# Shaping a helical minibinder for the glycine cleavage system H protein

How does a binder cover a small hydrophobic patch that is surrounded by charge? This site on the bacterial glycine cleavage system H protein sets a valine and a phenylalanine among acidic side chains and exposed backbone. A partner has to fit the nonpolar surface while compensating the polar groups for any water it displaces.

Target sequence: MKIEGYLFPDDLYYHKEHFWARVEGNTVTVGTTDFAQKLAGDIVFVELPSSGKTIEQGKPCGSMESGKWVGRIYAPISGKVESSNEELEDSPELVNESPYEKGWIFKVSPSNLQEDLKNLMKVDALGDFIKSEVERVKKTKG

Starting binder, 77 residues: SLSPEEREERRYLIEKIRRNSRLIRESTEEIRRAIRAIRSGRLSDEERREAIARILHNIRIILYLIEKIQKALAKLQ

A model of the two together, with the target as the first chain:
Amino acid sequence: MKIEGYLFPDDLYYHKEHFWARVEGNTVTVGTTDFAQKLAGDIVFVELPSSGKTIEQGKPCGSMESGKWVGRIYAPISGKVESSNEELEDSPELVNESPYEKGWIFKVSPSNLQEDLKNLMKVDALGDFIKSEVERVKKTKG
Amino acid sequence: SLSPEEREERRYLIEKIRRNSRLIRESTEEIRRAIRAIRSGRLSDEERREAIARILHNIRIILYLIEKIQKALAKLQ
């Protein structure tokens, strides 16, 4: 589905800090959205969470950098990190080129999935949120 | 001669080098702008600290980009 010209796949959950979660059994894959990667610009470095790290929904667990921007990676789901996408160490541009597939960031074994999902959005609830975020970005960039 | 797969891999590596080289030029320009701002003598203390931070950030970015270019060149050999 496209919202304000940005792609949002229907099968994902979305966090307000612009990270997506794909739930597949007892594993959740996490990445950043088409909207977020276009705002961030060309990603040069990704600080990946370590395997085994305990993370909490809404808390920072890593970072991403471009020439003009440094941003935190926020956990959309609480749990333990199963693995991170080590390909991003050599090829951080995958976040820009393929945000929903090759540019995934890490996988989580969730600790509180059903409660955490209540705090996330599906595509049918994104419309007004993305519209307001586009307006917020316009005001902060002038 | 190279297979179609080998030609495509080499093309991708060359595009990575081109992308990262462009980004080095952009980060270098950010550093130059910050240096010109500092040399103007017109920055507040806060603005001066922000300009220095921008220089240091872009130096780190250039180092990451150089590393990526070196790895891509090694794969082309």

All structures and binding outcomes here are computed, and none has been measured.

At the start, the binder's helix 1 runs past target D42 and E93, while helix 2 crosses target V44 and F45 and reaches D90. Each step makes one or more swaps in the incumbent, the best design so far, and is judged against it. Residues belong to the binder unless marked as the target's.

## E30M

Suppose E30M is introduced into the binder. What happens to its binding? It is predicted to improve, and the variant becomes the incumbent.

On helix 1, E30 only grazes target K68, whereas M30 lies against both G67 and K68 of that target loop. Methionine's flexible, nonpolar chain probably suits the glycine and the hydrocarbon stem of the lysine better than a water-loving carboxylate does.

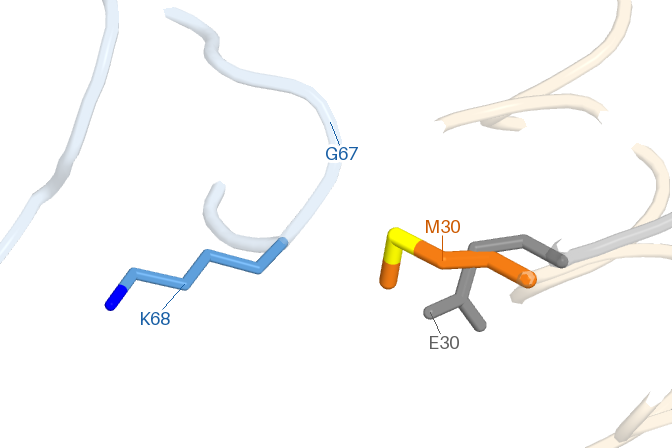
E30M beside target G67 and K68, with the old side chain in gray, the new one in orange and target residues in blue. In every panel, a dashed line is a polar contact in that particular model; a bond that most other predictions lack is treated as absent in the text.

## L23M/L65A

Would L23M/L65A count as an affinity-maturing change? No, predicted affinity erodes sharply, and the incumbent stays.

L23 on helix 1 rests against target D42, and L65 on helix 2 against target V44. The variant has no reliable modelled placement, so its contacts are unknown. Alanine may leave a cavity beside the valine, but either swap could be responsible.

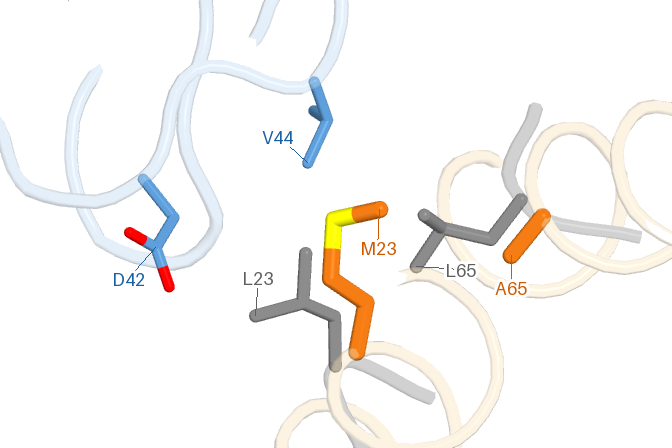
L23M/L65A with target D42 and V44.

## H57T

If you tried H57T, what outcome would you anticipate? The prediction is a decline in binding, so histidine stays.

H57 on helix 2 leans on target E65 and hydrogen-bonds to the backbone of target S66. Threonine only brushes target E65 and V70, and is probably too short to do the same job. R54 gains a bond to the backbone of target K68, but losses elsewhere include the salt bridge from K71 to target D90.

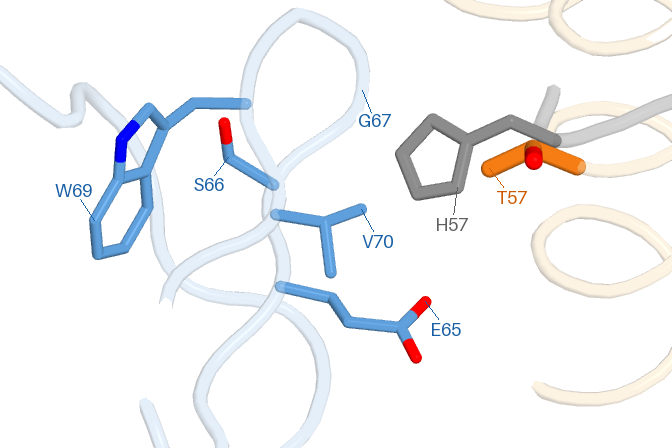
H57T with target E65, S66, G67, W69 and V70.

## K16T/Y64F

Does K16T/Y64F give the target a stronger partner than the incumbent? No, a weaker one is predicted, and neither swap is kept.

K16 on helix 1 hydrogen-bonds to target S91 and the D90 backbone, and pairs with target E93. T16 holds no lasting contact. On helix 2, F64 keeps the tyrosine's contact with target F45 but loses target V44. Removing the lysine's polar network is a plausible cost, though the swaps cannot be separated here.

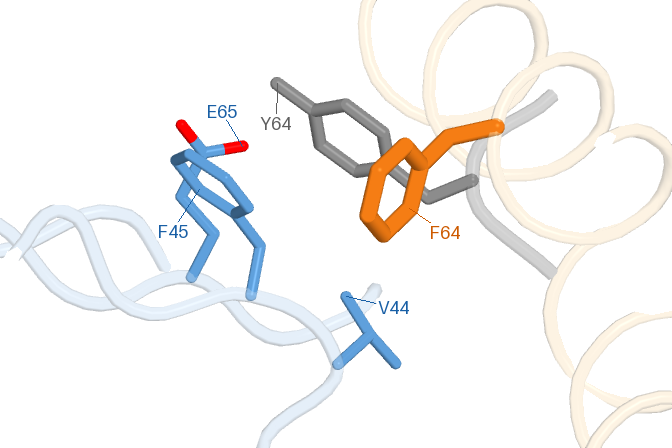
Y64F with target V44, F45 and E65.

## I61F

Is I61F something you would regret ordering? Probably, since computed binding gets far worse, and I61 is retained.

I61 sits in the middle of helix 2's binding face, tucked against target V44, S66 and G67. With phenylalanine, the binder cannot be placed with confidence. A large, rigid ring may not fit so close to the target's backbone.

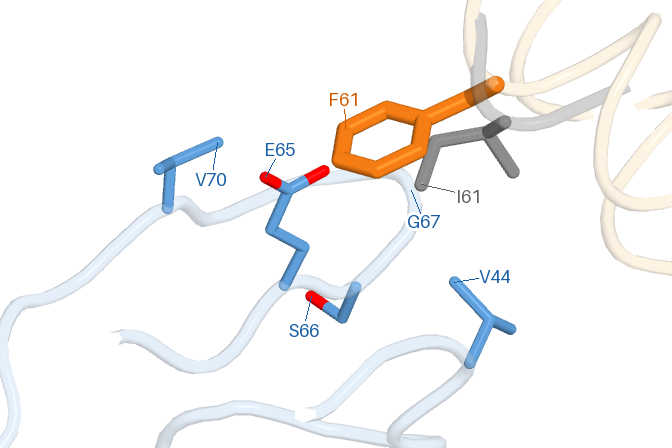
I61F with target V44, E65, S66, G67 and V70.

## I61Y

Suppose I61Y goes in instead. What happens to binding? It is expected to weaken greatly, leaving the incumbent in place.

Again, no dependable arrangement replaces the isoleucine's fit against target V44, S66 and G67. Tyrosine adds a hydroxyl that could bond to backbone, yet both rings fare badly, which suggests that size and shape are the constraint.

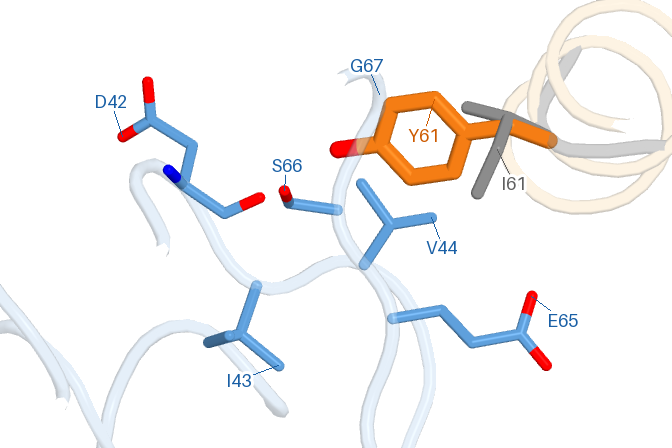
I61Y, laid onto the earlier design's pose, with target D42 to V44 and E65 to G67.

## L23R/Y64A

Would L23R/Y64A mature the binder's affinity? No, modelled affinity falls steeply, and the pair is dropped.

The incumbent sets L23 against target D42 and Y64 across target V44 and F45, while the variant yields no trustworthy complex. Arginine near an aspartate looks attractive, but a salt bridge needs suitable geometry, and alanine is probably too small to cover the hydrophobic patch. Either swap may contribute.

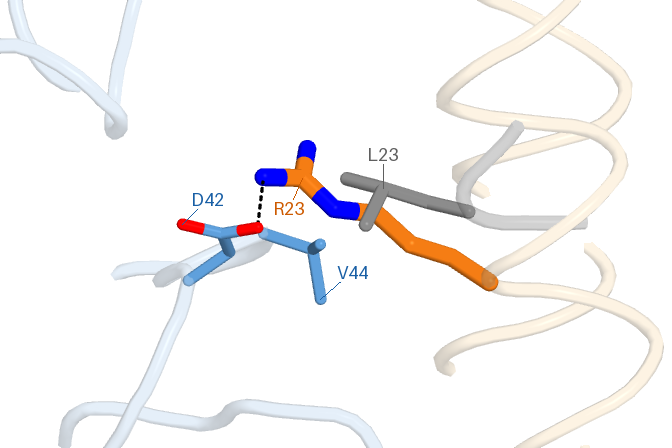
L23R with target D42 and V44.

## E15H/Y64K

What would you anticipate from E15H/Y64K? An improvement in binding is predicted, and both swaps join M30 in the incumbent.

E15 on helix 1 has no stable partner, whereas H15 touches and hydrogen-bonds to target E97. K64 lies across target V44 and F45 as the tyrosine did, showing how a lysine's stem can serve as nonpolar surface. Elsewhere, binder K68 gains contact with target V44, and K16 loses its salt bridge to target E93.

Both swaps make the binder less negative, which plausibly suits this acidic site, but neither can take the credit alone.

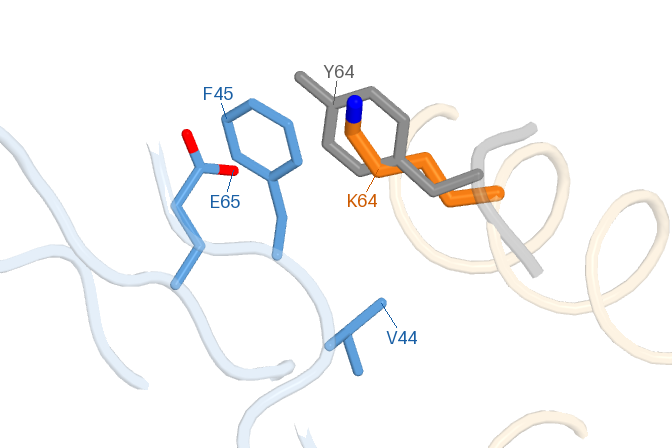
Y64K with target V44, F45 and E65.

## R19L/K64Q

Can you tell whether R19L/K64Q offers the target a stronger partner? It offers a much weaker one in the prediction, so the incumbent holds.

R19 on helix 1 forms a salt bridge with target D42 and hydrogen-bonds to target N96 and the I43 backbone. Leucine has no polar group and retains only the packing against target E93. Meanwhile, Q64 lets go of target V44 and F45. Both helices lose contacts, so the cost may be shared.

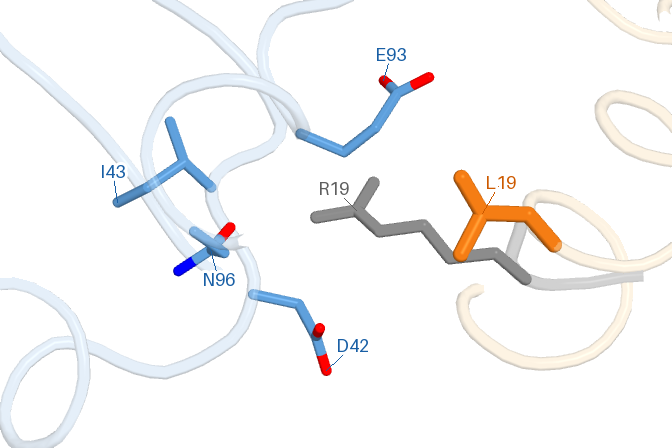
R19L with target D42, I43, E93 and N96.

## K16E

Would you regret ordering K16E? Very likely, because predicted binding is far worse, and the lysine stays.

In the incumbent, K16 donates hydrogen bonds to target S91 and the D90 backbone while resting on target E93. The variant has no convincing docked position. Glutamate cannot donate those bonds, and its charge is probably repelled by the surrounding acids.

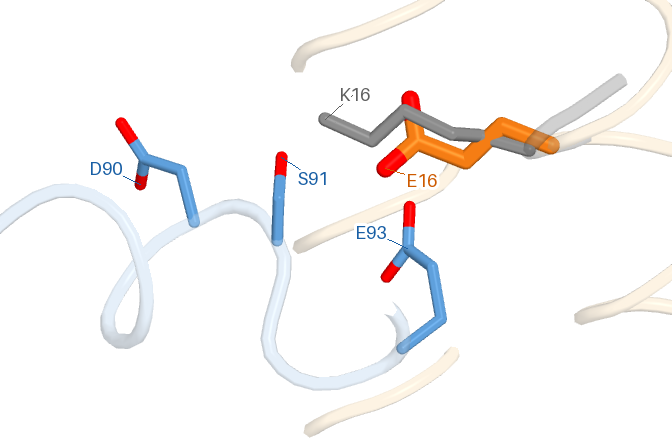
K16E with target D90, S91 and E93.

## Y12F/M30D

Suppose the binder receives Y12F/M30D. How does binding respond? It is predicted to weaken severely, and neither swap carries forward.

Y12 on helix 1 hydrogen-bonds to target E93 and E97. Lacking the hydroxyl, F12 merely skims target S91 and E93. The short, charged D30 also gives up methionine's hold on target G67 and K68. Helix 1 thus appears to loosen at both ends of its binding face, though each swap's share is unknown.

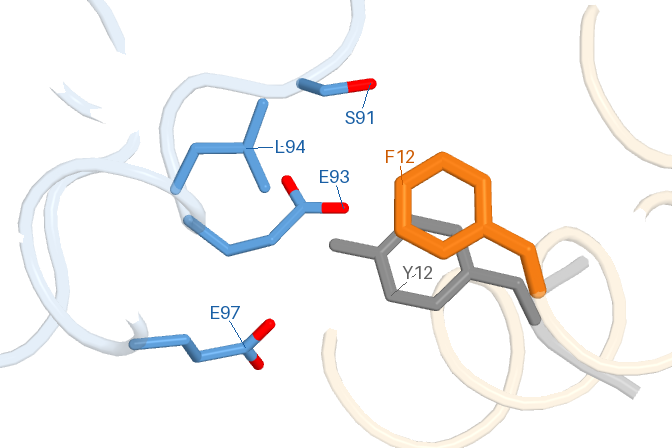
Y12F with target S91, E93, L94 and E97.

## L23Q

Is L23Q an affinity-maturing swap? No, it erodes computed affinity heavily, and leucine remains.

L23 presses against target D42, whereas Q23 makes only glancing contact with target D42, I43 and V44. Farther along the helix, Y12 trades target E93 and E97 for target S91. This single swap suggests that leucine helps seat helix 1, even though its neighbour on the target is charged.

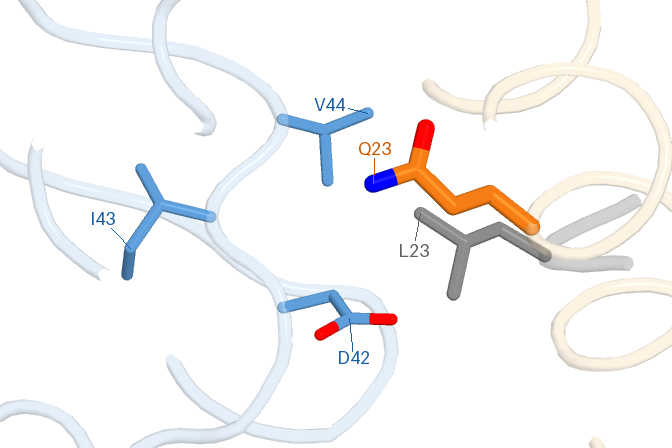
L23Q with target D42, I43 and V44.

## K68L

If you tried K68L in the binder, what would you expect? Predicted binding improves, and this variant becomes the incumbent.

On helix 2, the lysine touches target V44 and P92 and bonds to the backbone of target E89. Leucine settles against target D90 and P92, and K64 takes over the backbone bond. R60 and I61 both gain contact with target F45, although R19 loses its salt bridge to target D42. A nonpolar side chain beside the proline ring may let helix 2 fit more snugly.

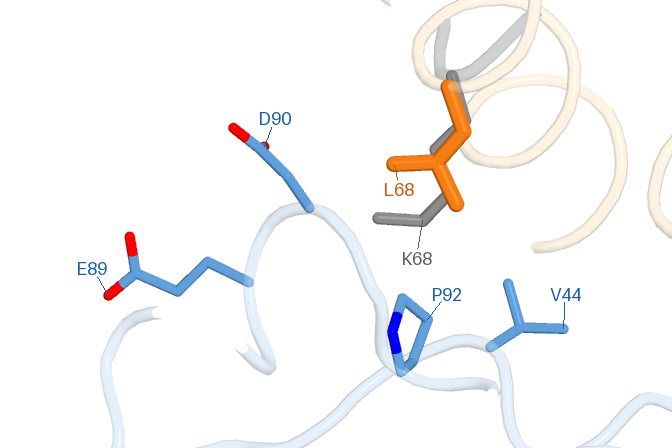
K68L with target V44, E89, D90 and P92.

## M30R

Does M30R make a stronger partner than the incumbent? No, the prediction is a roughly equivalent one, so methionine is kept.

Arginine lies against target G67 and K68 just as methionine does. The position seems to favor a long side chain with a nonpolar stretch, and to tolerate a positive tip.

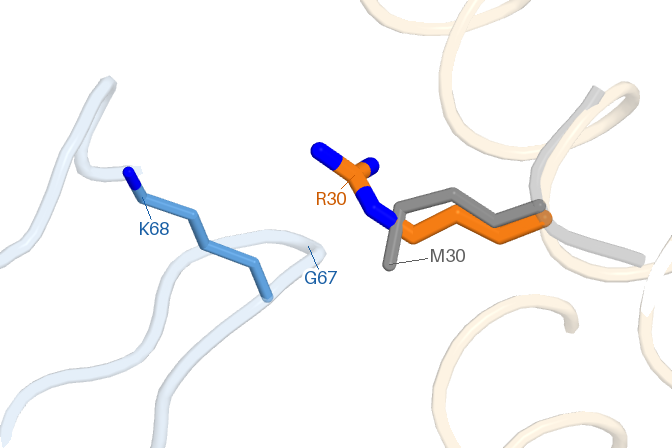
M30R with target G67 and K68.

## R60M/K64F

Is R60M/K64F an order you would regret? Probably, as modelled binding gets worse, and the incumbent is unchanged.

R60 on helix 2 touches target F45 and forms a salt bridge with target E65, and M60 does neither. F64 still covers target V44 and F45 but cannot bond to the backbone of target E89. A new salt bridge from K75 to target D90 apparently does not compensate. Together, the swaps suggest that this patch prefers packing combined with polar bonds at its rim.

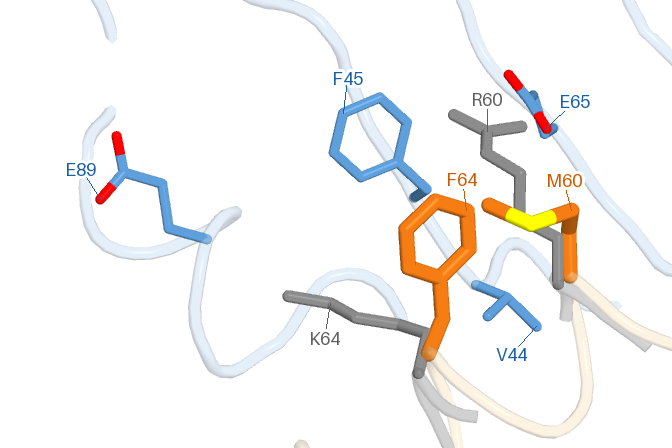
R60M/K64F with target V44, F45, E65 and E89.

## E9R

Suppose E9R is introduced. What happens to binding? Little change is predicted, and E9 stays.

Neither side chain at this helix 1 position keeps a steady contact with the target. H57 loses its contact with target G67, with no evident cost. Added positive charge seems to bring little when it has no partner within reach.

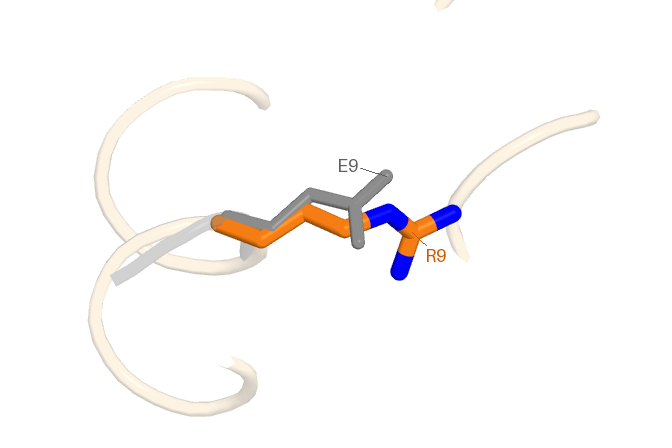
E9R, with no target residue close enough to be drawn.

## E15H/E30M/Y64K/K68L

The best design overall carries E15H/E30M/Y64K/K68L. It is predicted to bind far better than the start, and its interface is modelled with confidence.

Final binder: SLSPEEREERRYLIHKIRRNSRLIRESTEMIRRAIRAIRSGRLSDEERREAIARILHNIRIILKLIELIQKALAKLQ

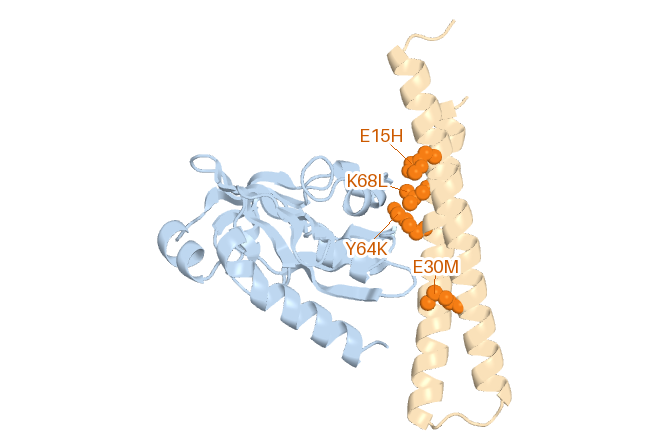
The whole final complex, with the target in pale blue, the binder in pale orange and the side chains changed by E15H/E30M/Y64K/K68L as orange spheres.

## What does this target want from a binder?

Along helix 1, the predictions favor hydrogen-bond donors facing the target's acidic stretch from D90 to E97, supplied by Y12, H15, K16 and R19. Of these, only K16 is tested alone. The same helix does best with leucine at 23 against target D42, and with methionine or arginine at 30 against target G67 and K68.

Along helix 2, they favor aliphatic packing, with I61 against target V44 and L68 against target P92, and less direct support for L65. Around these belong side chains that both pack and make polar bonds: H57 at the backbone of target S66 and, judging from paired swaps, R60 and K64 reaching past target F45 to target E65 and E89.

The predictions argue against aromatic rings at 61, glutamate at 16, glutamine at 23 and threonine at 57. Overall, they favor a binder that covers the nonpolar patch without crowding it and places its hydrogen-bond donors within reach of the target's acids and backbone.